User: The target is a DUF3806 domain-containing protein from Sanguibacter.

Target sequence: MKPLLRAHGRTTPSAPAPGPQDGAVSLRDASVVELVWMEELRQHLRAPGADLRSVGYLSSLFDAYCRAWHRAPASDRWDPDYLVSALGVCLGDVLVRQCSSSRWQVVADEPRTTVAVRNDLFRRTFFPVDAVARRWLTAELDWMPGFVTSTGALLQRGALRTLAAEQR

Starting minibinder: MAEKELKSKSSAEKRKKFMELFEEYKEKTGDGNPDSSWLYNFLKFLASKLGIPFSGYYLFKFLKDIFFR

In silico complex, binder last:
């Protein structure tokens, strides 16, 4: 997971997508590689009693690990990429579940790819792995339930605007 | 453990190995539906063939190198 390791050298990568004229950015369905990568991450968090569909569970897991990691001396800090990536995929699964017109896609930017949750009806793209990474870097806690609620509200407003536009 | 050997391979070599094992697994199991259960079993197969633990950091890093590079 590169966004976390590059926080000091890179701004948030979830910017409004650069146009096709930027050369490398494209959208495509997940290939078997991305599907397997995401499934491995889900398996990392699967455990008896773990409800990966629960925003509250995911939020509590993030808060506990993020708090502990930032309070630990640097010499005791493990590489958070694995956990941040796993929480990001599980958060993205929540976003996909919120709306039937949302689905996983892959954003290709030059030789690199990033998983995203895309809603074509509203032309909205969310980068849940980056969203988790950003809050991890800033030690921002208790953000996940509000993030999910706000994302759902945006999708509902977008649906109403899209339906109105189609009826014109 | 095979972690030093995996680290020395290029992303292209890792992707080639992944695709070879993916095709082998598909032949072994028939036309697997790529649902969660099938993907889980493929992950177990992949870890076994690579000589690394099924769960943990090494499989994550192997897949990350293929996905990102």
């Amino acid at each position: 997971m590169k966004p976390l390791l590059r926080a000091h050298g890179r701004t948030t990568p979830s910017a409004p997508a650069p146009g096709p004229q930027d050369g490398a950015v494209s959208l495509r369905d997940a290939s078997v590689v991305e599907l397997v990568w995401m499934e491995e991450l889900r398996q990392h968090l699967r455990a008896p009693g773990a409800d990966l569909r629960s925003v509250g569970y995911l939020s509590s897991l993030f808060d506990a690990y993020c708090r502990a990691w930032h309070r630990a001396p640097a010499s005791d800090r493990w590489d958070p990429d694995y956990l941040v990536s796993a929480l990001g995929v599980c958060l993205g699964d929540v976003l996909v579940r919120q709306c039937s017109s949302s689905r996983w896609q892959v954003v290709a930017d030059e030789p690199r790819t990033t998983v995203a949750v895309r809603n074509d009806l509203f032309r909205r793209t969310f980068f849940p792995v980056d969203a988790v990474a950003r809050r991890w870097l800033t030690a921002e806690l208790d953000w996940m339930p509000g993030f999910v609620t706000s994302t759902g509200a945006l999708l509902q407003r977008g649906a109403l605007r899209t339906l109105a536009a189609e009826q014109r | 453990m095979a972690e030093k050997e995996l680290k020395s391979k290029s992303s292209a070599e890792k992707r080639k190995k992944f695709m070879e094992l993916f095709e082998e697994y598909k032949e072994k199991t028939g036309d697997g539906n790529p649902d969660s259960s099938w993907l889980y079993n493929f992950l177990k197969f992949l870890a076994s063939k690579l000589g690394i633990p099924f769960s943990g950091y090494y499989l994550f890093k192997f897949l990350k190198d293929i996905f990102f590079r």

Model: All structures and binding outcomes here are computed, and none has been tested by experiment.

User: The binder's Lys64, in helix 4, forms a salt bridge with target Asp81. Is Lys64Phe predicted to sacrifice binding strength?

Model: Yes, severely, and the design has no reliable docked position. Phenylalanine cannot pair with a carboxylate, so losing the salt bridge may contribute. The starting design remains the parent.

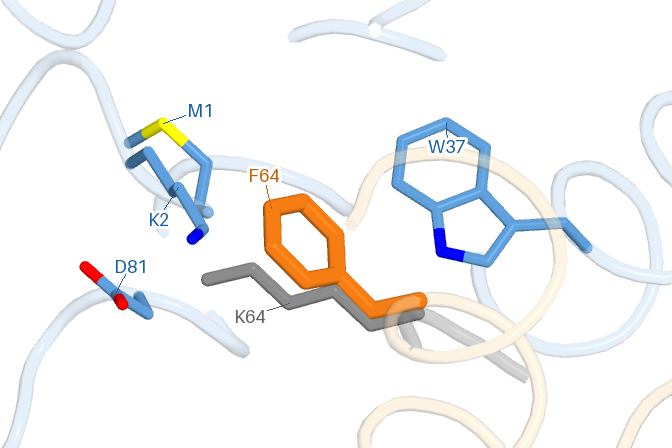
Lys64Phe laid onto the parent's pose near target Trp37 and Asp81, with the old side chain gray, the new one orange and target residues blue. These views use one predicted model apiece and draw its polar contacts as dashes; the text counts only contacts that most of the models share.

User: Before I order Phe60Leu, Lys64Pro and Arg69Asn together, are they expected to hurt binding? In helix 4, Phe60 rests against target Trp37, Leu41, Asp81, Tyr82 and Ser85, and Lys64 pairs with Asp81. The terminal Arg69 grazes target Pro111 and Arg112.

Model: Yes, predicted binding suffers badly, and the docking is uncertain. Proline can disrupt a helix and leucine covers less surface than phenylalanine, but their effects cannot be separated here.

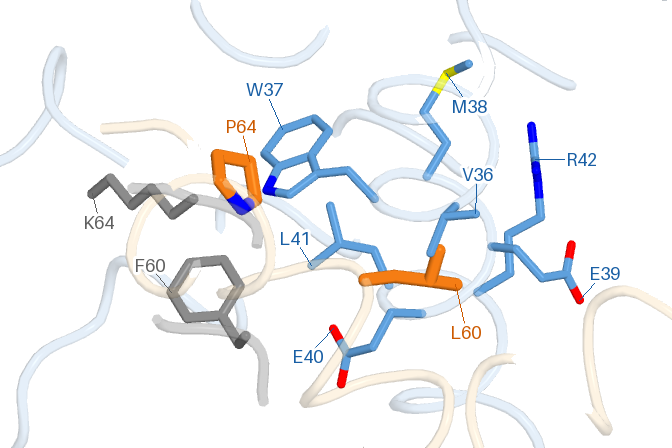
Phe60Leu and Lys64Pro laid onto the parent's pose near target Trp37, Glu40 and Leu41.

User: Tyr58, in helix 4, makes no lasting contact with the target. Can Tyr58Ser be regarded as beneficial?

Model: Yes, it is predicted to help, and this design becomes the parent. Ser58 also stays clear of the target, while binder Leu39 gains contact with target Val36. The benefit may be indirect; the contacts offer no clear cause.

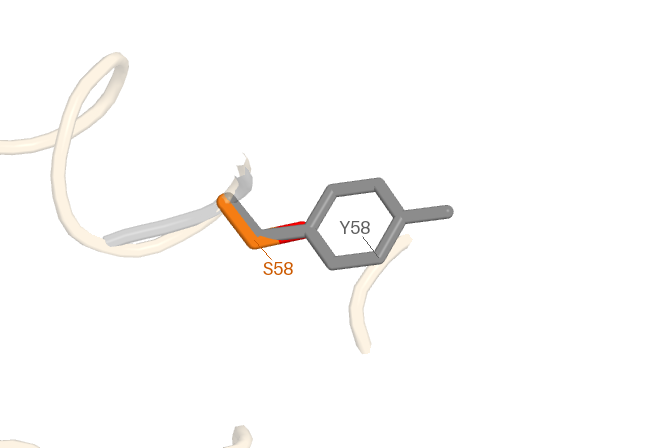
Tyr58Ser, with no target residue close enough to draw.

User: What's the likely effect of Arg15Pro, Leu43Glu and Phe68Tyr? Arg15, in helix 2, brushes target Val33. Leu43, in helix 3, lies against target Val36, Glu39 and Glu40, and the tail's Phe68 against target Trp37.

Model: Likely a large loss in predicted binding. The binder docks differently, with Pro15 and Glu43 off the target and Tyr68 against target Trp69, His70 and Leu137, hydrogen bonding to the Leu137 backbone. Charge repulsion at Glu43 and helix strain from proline are both plausible causes.

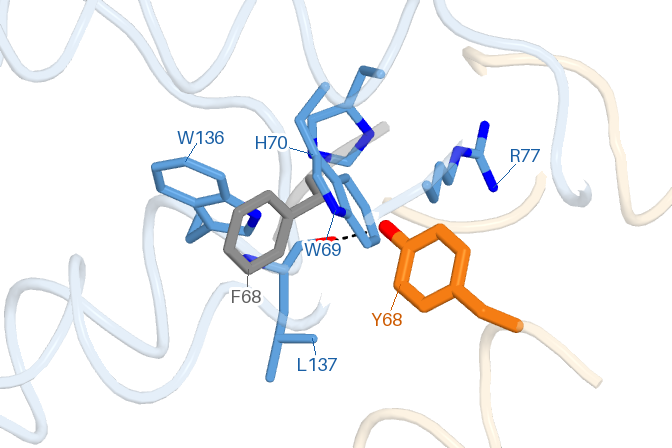
Phe68Tyr, with the parent laid onto the new pose, near target Trp69, His70 and Leu137.

User: Phe60 sits among target Trp37, Leu41, Asp81, Tyr82 and Ser85. Is the predicted effect of Phe60Ala on affinity positive, negative or null?

Model: Strongly negative. Ala60 reaches only Tyr82, and hydrogen bonds vanish between binder Tyr57 and target Asp79 and between binder Phe67's backbone and target Thr113. The ring probably anchors this side of the interface.

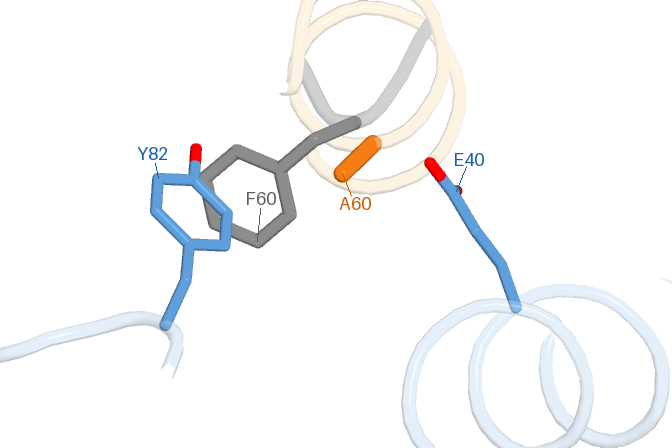
Phe60Ala, with the parent laid onto the new pose, near target Glu40 and Tyr82.

User: The tail's Phe67 touches target Glu34, Trp37, Val106, Thr113, Thr114 and Val115, with a backbone hydrogen bond to Thr113. Does Phe67Val sacrifice binding strength?

Model: No, predicted strength improves, making this the new parent. Val67 keeps the backbone bond and settles against target Val33, Glu34 and Trp37. A smaller side chain may fit more comfortably beside that target helix.

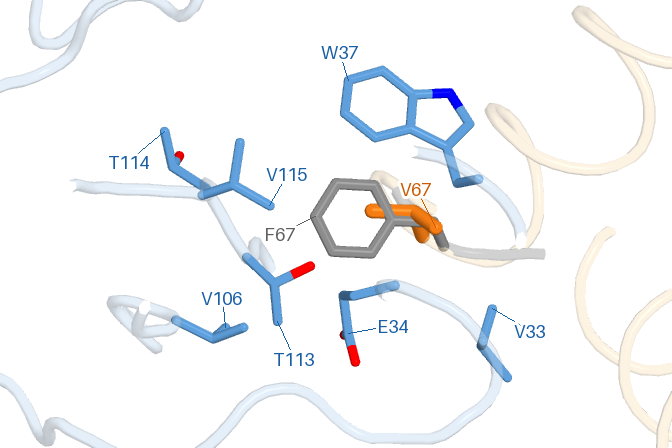
Phe67Val near target Val33, Glu34, Trp37 and Thr113.

User: Would Leu39Gly, Phe42Gln and Phe68Tyr hurt binding if I ordered them together? In helix 3, Leu39 covers target Leu35, Val36 and Glu39, and Phe42 meets Val36. Phe68 touches target Trp37 and Thr113.

Model: Yes, modelled binding falls sharply. The binder repositions, Gly39 and Gln42 lose hold of the target, and Tyr68 moves to target Leu137 and Thr138. Stripping the hydrophobic cover from Val36 is a plausible cause, though no substitution is isolated.

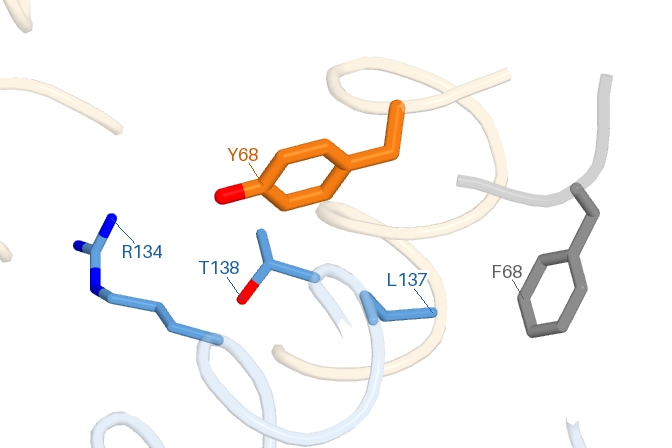
Phe68Tyr, with the parent laid onto the new pose, near target Leu137 and Thr138.

User: Ser36, in helix 3, hydrogen bonds to target Glu39. The backbone of loop residue Gly56 bonds to target Tyr82, and Leu59, in helix 4, leans on target Glu40. Can Ser36His, Gly56Tyr and Leu59Lys be considered beneficial?

Model: No, they are predicted to be highly detrimental. His36 bonds to target Gln43 instead, and Lys59 forms a salt bridge with Glu40. Tyr56 touches Tyr82 without the backbone bond, and binder Tyr57 loses its contact there. The new pairings apparently cannot make up for the disturbed fit.

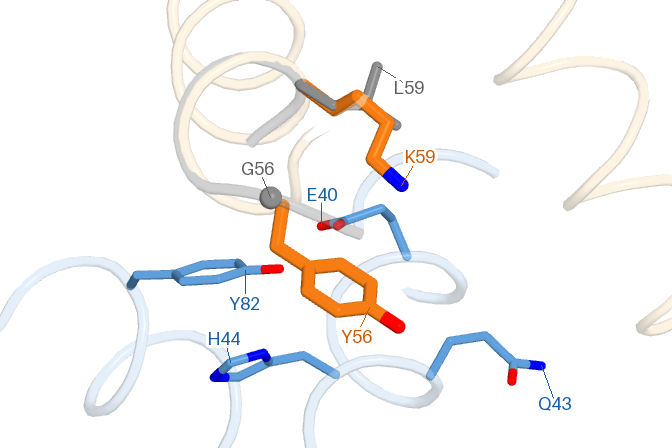
Gly56Tyr and Leu59Lys near target Glu40, Gln43 and Tyr82.

User: Phe18, in helix 2, spans target Val32, Val33 and Val36. What's the likely effect of Phe18Met?

Model: A loss in binding is expected. Met18 retains only Val33, which binder Arg15 now also meets. A broad ring probably covers this valine patch better than a narrow, flexible chain.

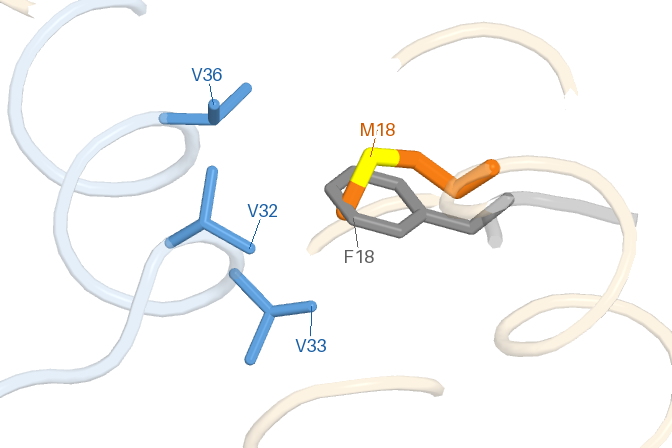
Phe18Met near target Val32, Val33 and Val36.

User: Phe22, in helix 2, touches target Val32. In the loops, Lys9 has no stable target contact and Pro34 skims target Leu35. Are Lys9Leu, Phe22Met and Pro34Gln together positive, negative or null for affinity?

Model: Positive in the prediction, and the parent now carries all of them. Met22 keeps Val32, Gln34 skims Val32 and Leu35, and Leu9 stays away. Binder Trp38 gains Val32, and Phe68 gains packing and a backbone hydrogen bond with target Glu34. Meanwhile, Phe60 leaves target Ser85 and Val67 loses its bond to Thr113. The interface seems to resettle, with no single substitution to credit.

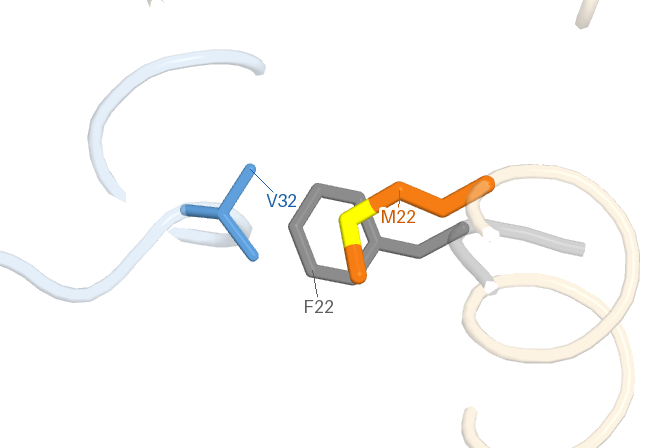
Phe22Met beside target Val32.

User: Ser36 still hydrogen bonds to target Glu39. Does Ser36Ala sacrifice binding strength?

Model: Yes, predicted strength drops. Ala36 only grazes Glu39, and binder Phe68 loses target Glu34 and Thr114, although Gln34 and Phe60 gain contacts. A polar side chain may suit this spot better than a methyl group.

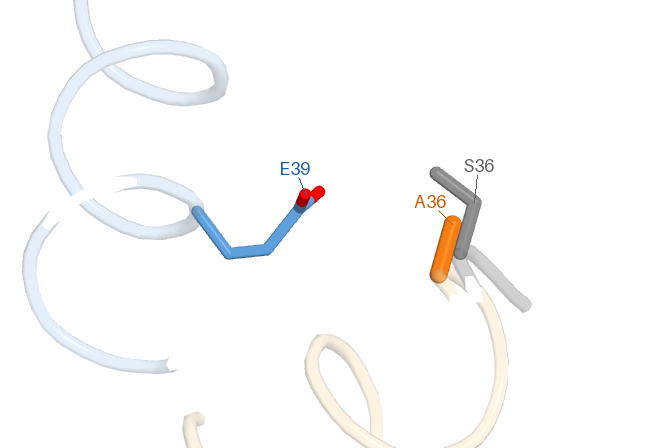
Ser36Ala beside target Glu39.

User: Val67 nestles against target Val33, Glu34 and Trp37. Before I order Val67Ala, does it hurt binding?

Model: No, it is predicted to be essentially neutral, and the parent keeps valine. Ala67 touches the same residues only lightly, suggesting that side-chain packing here contributes little.

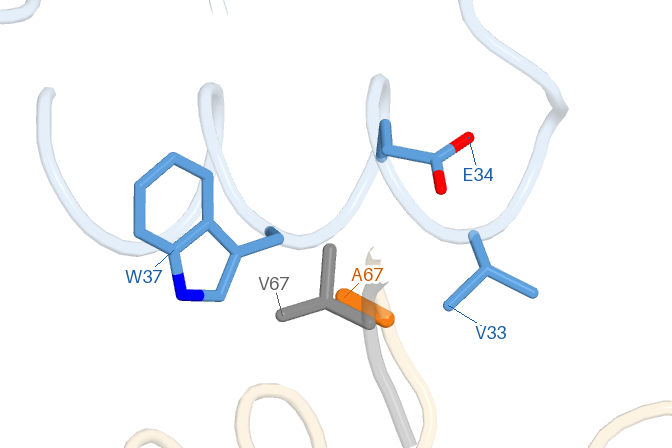
Val67Ala near target Val33, Glu34 and Trp37.

User: Can Ser36Leu, Phe42Tyr and Leu59His be regarded as beneficial? The original residues meet target Glu39, Val36 and Glu40, respectively.

Model: No, the predicted damage is large, and no dependable binding arrangement emerges. Removing a polar group at position 36 while adding others at hydrophobic contacts could explain it, but the individual effects are unknown.

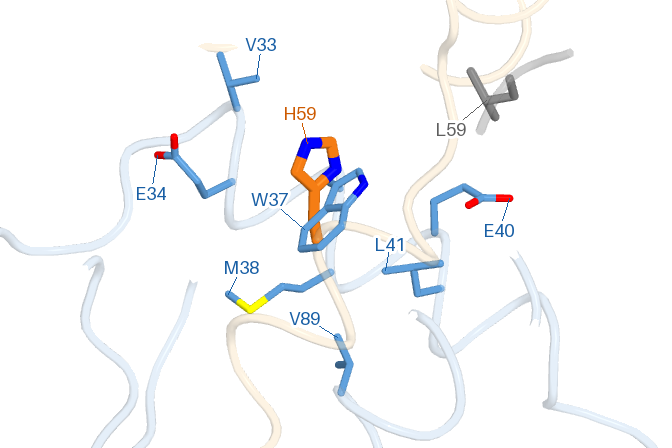
Leu59His laid onto the parent's pose near target Trp37, Glu40 and Leu41.

User: Leu63, in helix 4, fits against target Val36, Trp37 and Glu40. What's the likely effect of Leu63Ile?

Model: Binding is predicted to weaken. Ile63 has the same neighbors, but binder Phe18 loses target Val32, which Gln34 gains, and Phe68 loses target Glu34. Branching closer to the backbone may shift how the helix sits.

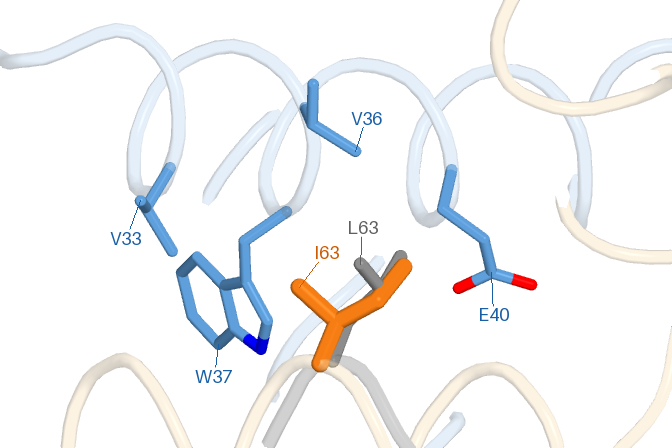
Leu63Ile near target Val36, Trp37 and Glu40.

User: Ser36 bonds to target Glu39 and Gly56 to target Tyr82, while Phe68 lies along target Glu34, Trp37 and Thr113 through Val115. Are Ser36Arg, Gly56Phe and Phe68Tyr positive, negative or null for predicted affinity?

Model: Negative. Arg36 forms a salt bridge with Glu39 but approaches the positively charged target Arg42 and Arg46. Phe56 lacks the backbone bond, and Tyr68 retains only Trp37 and Thr113. Binder Leu43 also loses target Val36 and Glu39. Together, these changes seem to outweigh contacts regained by Phe60 and Val67.

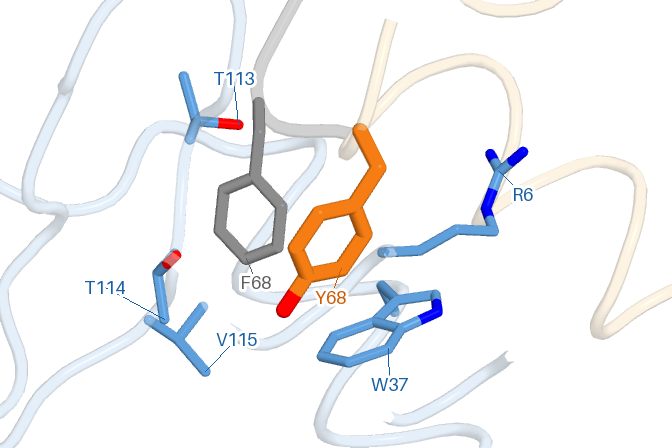
Phe68Tyr, with the parent laid onto the new pose, near target Trp37 and Thr113.

User: Does Ser36Glu, replacing the hydroxyl that bonds to target Glu39, sacrifice binding strength?

Model: No, predicted strength is about the same, and the parent keeps serine. Glu36 sits near Glu39's like charge, and binder Gln34 gains target Val32. The hydrogen bond thus appears dispensable, though the contacts do not explain why glutamate fares better than alanine.

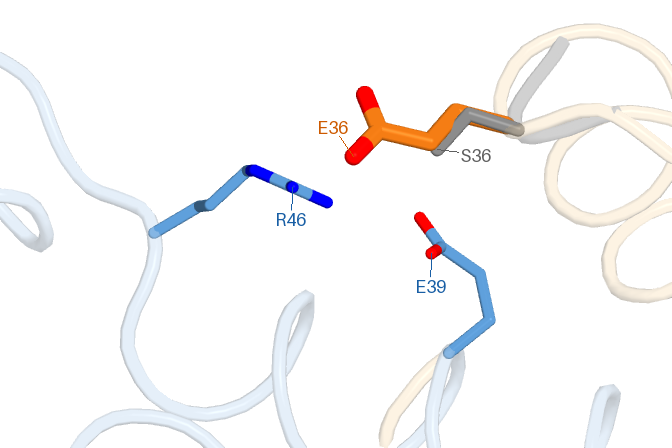
Ser36Glu near target Glu39 and Arg46.

User: Lys64 pairs with target Asp81. If I order Lys64Arg, should I expect binding to suffer?

Model: Yes, it is predicted to weaken. Arg64 keeps the salt bridge, but binder Phe18 loses target Val32 and Phe68 loses target Glu34, despite gains at Gln34 and Phe60. Shape apparently matters here as well as charge.

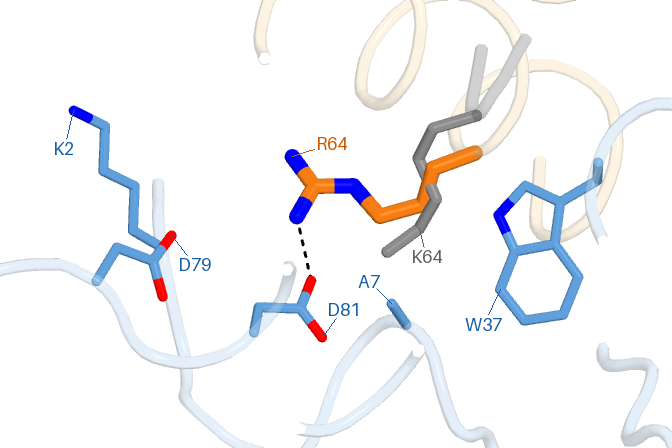
Lys64Arg near target Trp37, Asp79 and Asp81.

User: Can Ser36Ala, Tyr57Phe and Phe60Trp be regarded as beneficial? Ser36 bonds to target Glu39. Tyr57, in helix 4, bonds to target Asp79 and rests on Tyr82, while Phe60 meets target Leu41, Asp81 and Tyr82.

Model: No, predicted binding is far weaker. Ala36 loses Glu39, Phe57 keeps Tyr82 but lacks the hydroxyl for Asp79, and Trp60 reaches no new partners. Binder Phe18 and Phe68 also lose contacts. Ser36Ala alone costs less, so one or both aromatic substitutions probably add to the loss.

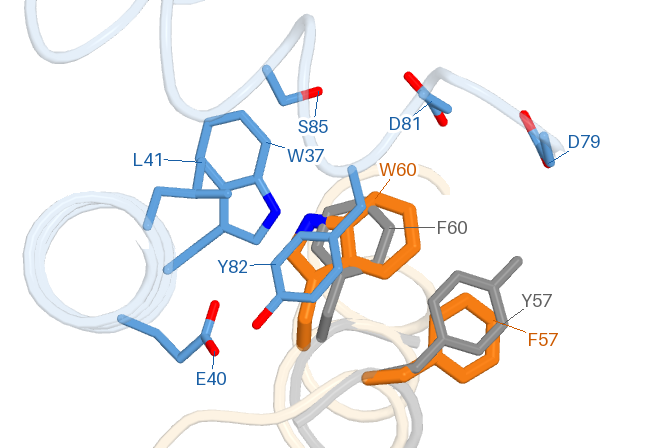
Phe60Trp and Tyr57Phe near target Leu41, Asp79, Asp81 and Tyr82.

User: Which design is best overall?

Model: The one carrying Lys9Leu, Phe22Met, Pro34Gln, Tyr58Ser and Phe67Val. Its predicted binding is far better than the starting design's, and its interface is modelled with confidence.

Final sequence: MAEKELKSLSSAEKRKKFMELMEEYKEKTGDGNQDSSWLYNFLKFLASKLGIPFSGYSLFKFLKDIVFR

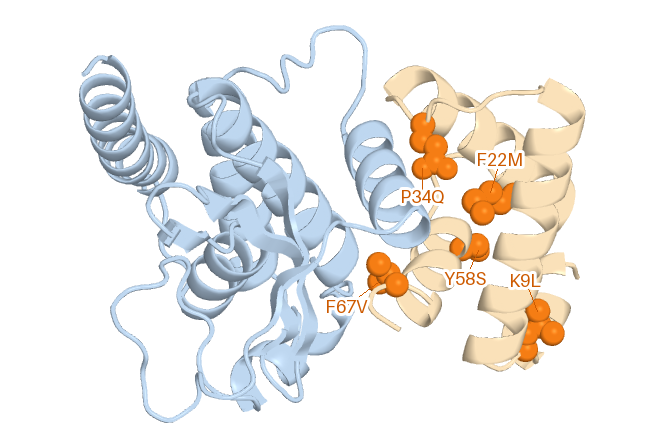
The final complex, with the target pale blue, the binder pale orange and side chains that differ from the start as orange spheres.

User: What does this target want from a binder?

Model: The predictions favor hydrophobic cover along the target helix from Val32 to Leu41. Binder Phe18, Met22 and Trp38 meet its valines, Leu39, Phe42 and Leu43 gather around Val36, and Leu63 reaches Trp37. Single substitutions support phenylalanine at binder positions 18 and 60, leucine at 63, and lysine at 64 opposite target Asp81.

They also favor valine or alanine at binder position 67, serine or glutamate at 36, and serine over tyrosine at 58. Gly56 and Tyr57 hydrogen bond to target Tyr82 and Asp79, and Phe68 lies along target Trp37 and the Thr113 strand. These seem worth keeping, as does Leu59, though each is changed only in combination.

The predictions argue against shrinking the aromatic anchors and, less directly, against helical prolines or polar replacements in the hydrophobic face. Even conservative swaps can weaken modelled binding, and a new salt bridge is no guarantee of a gain.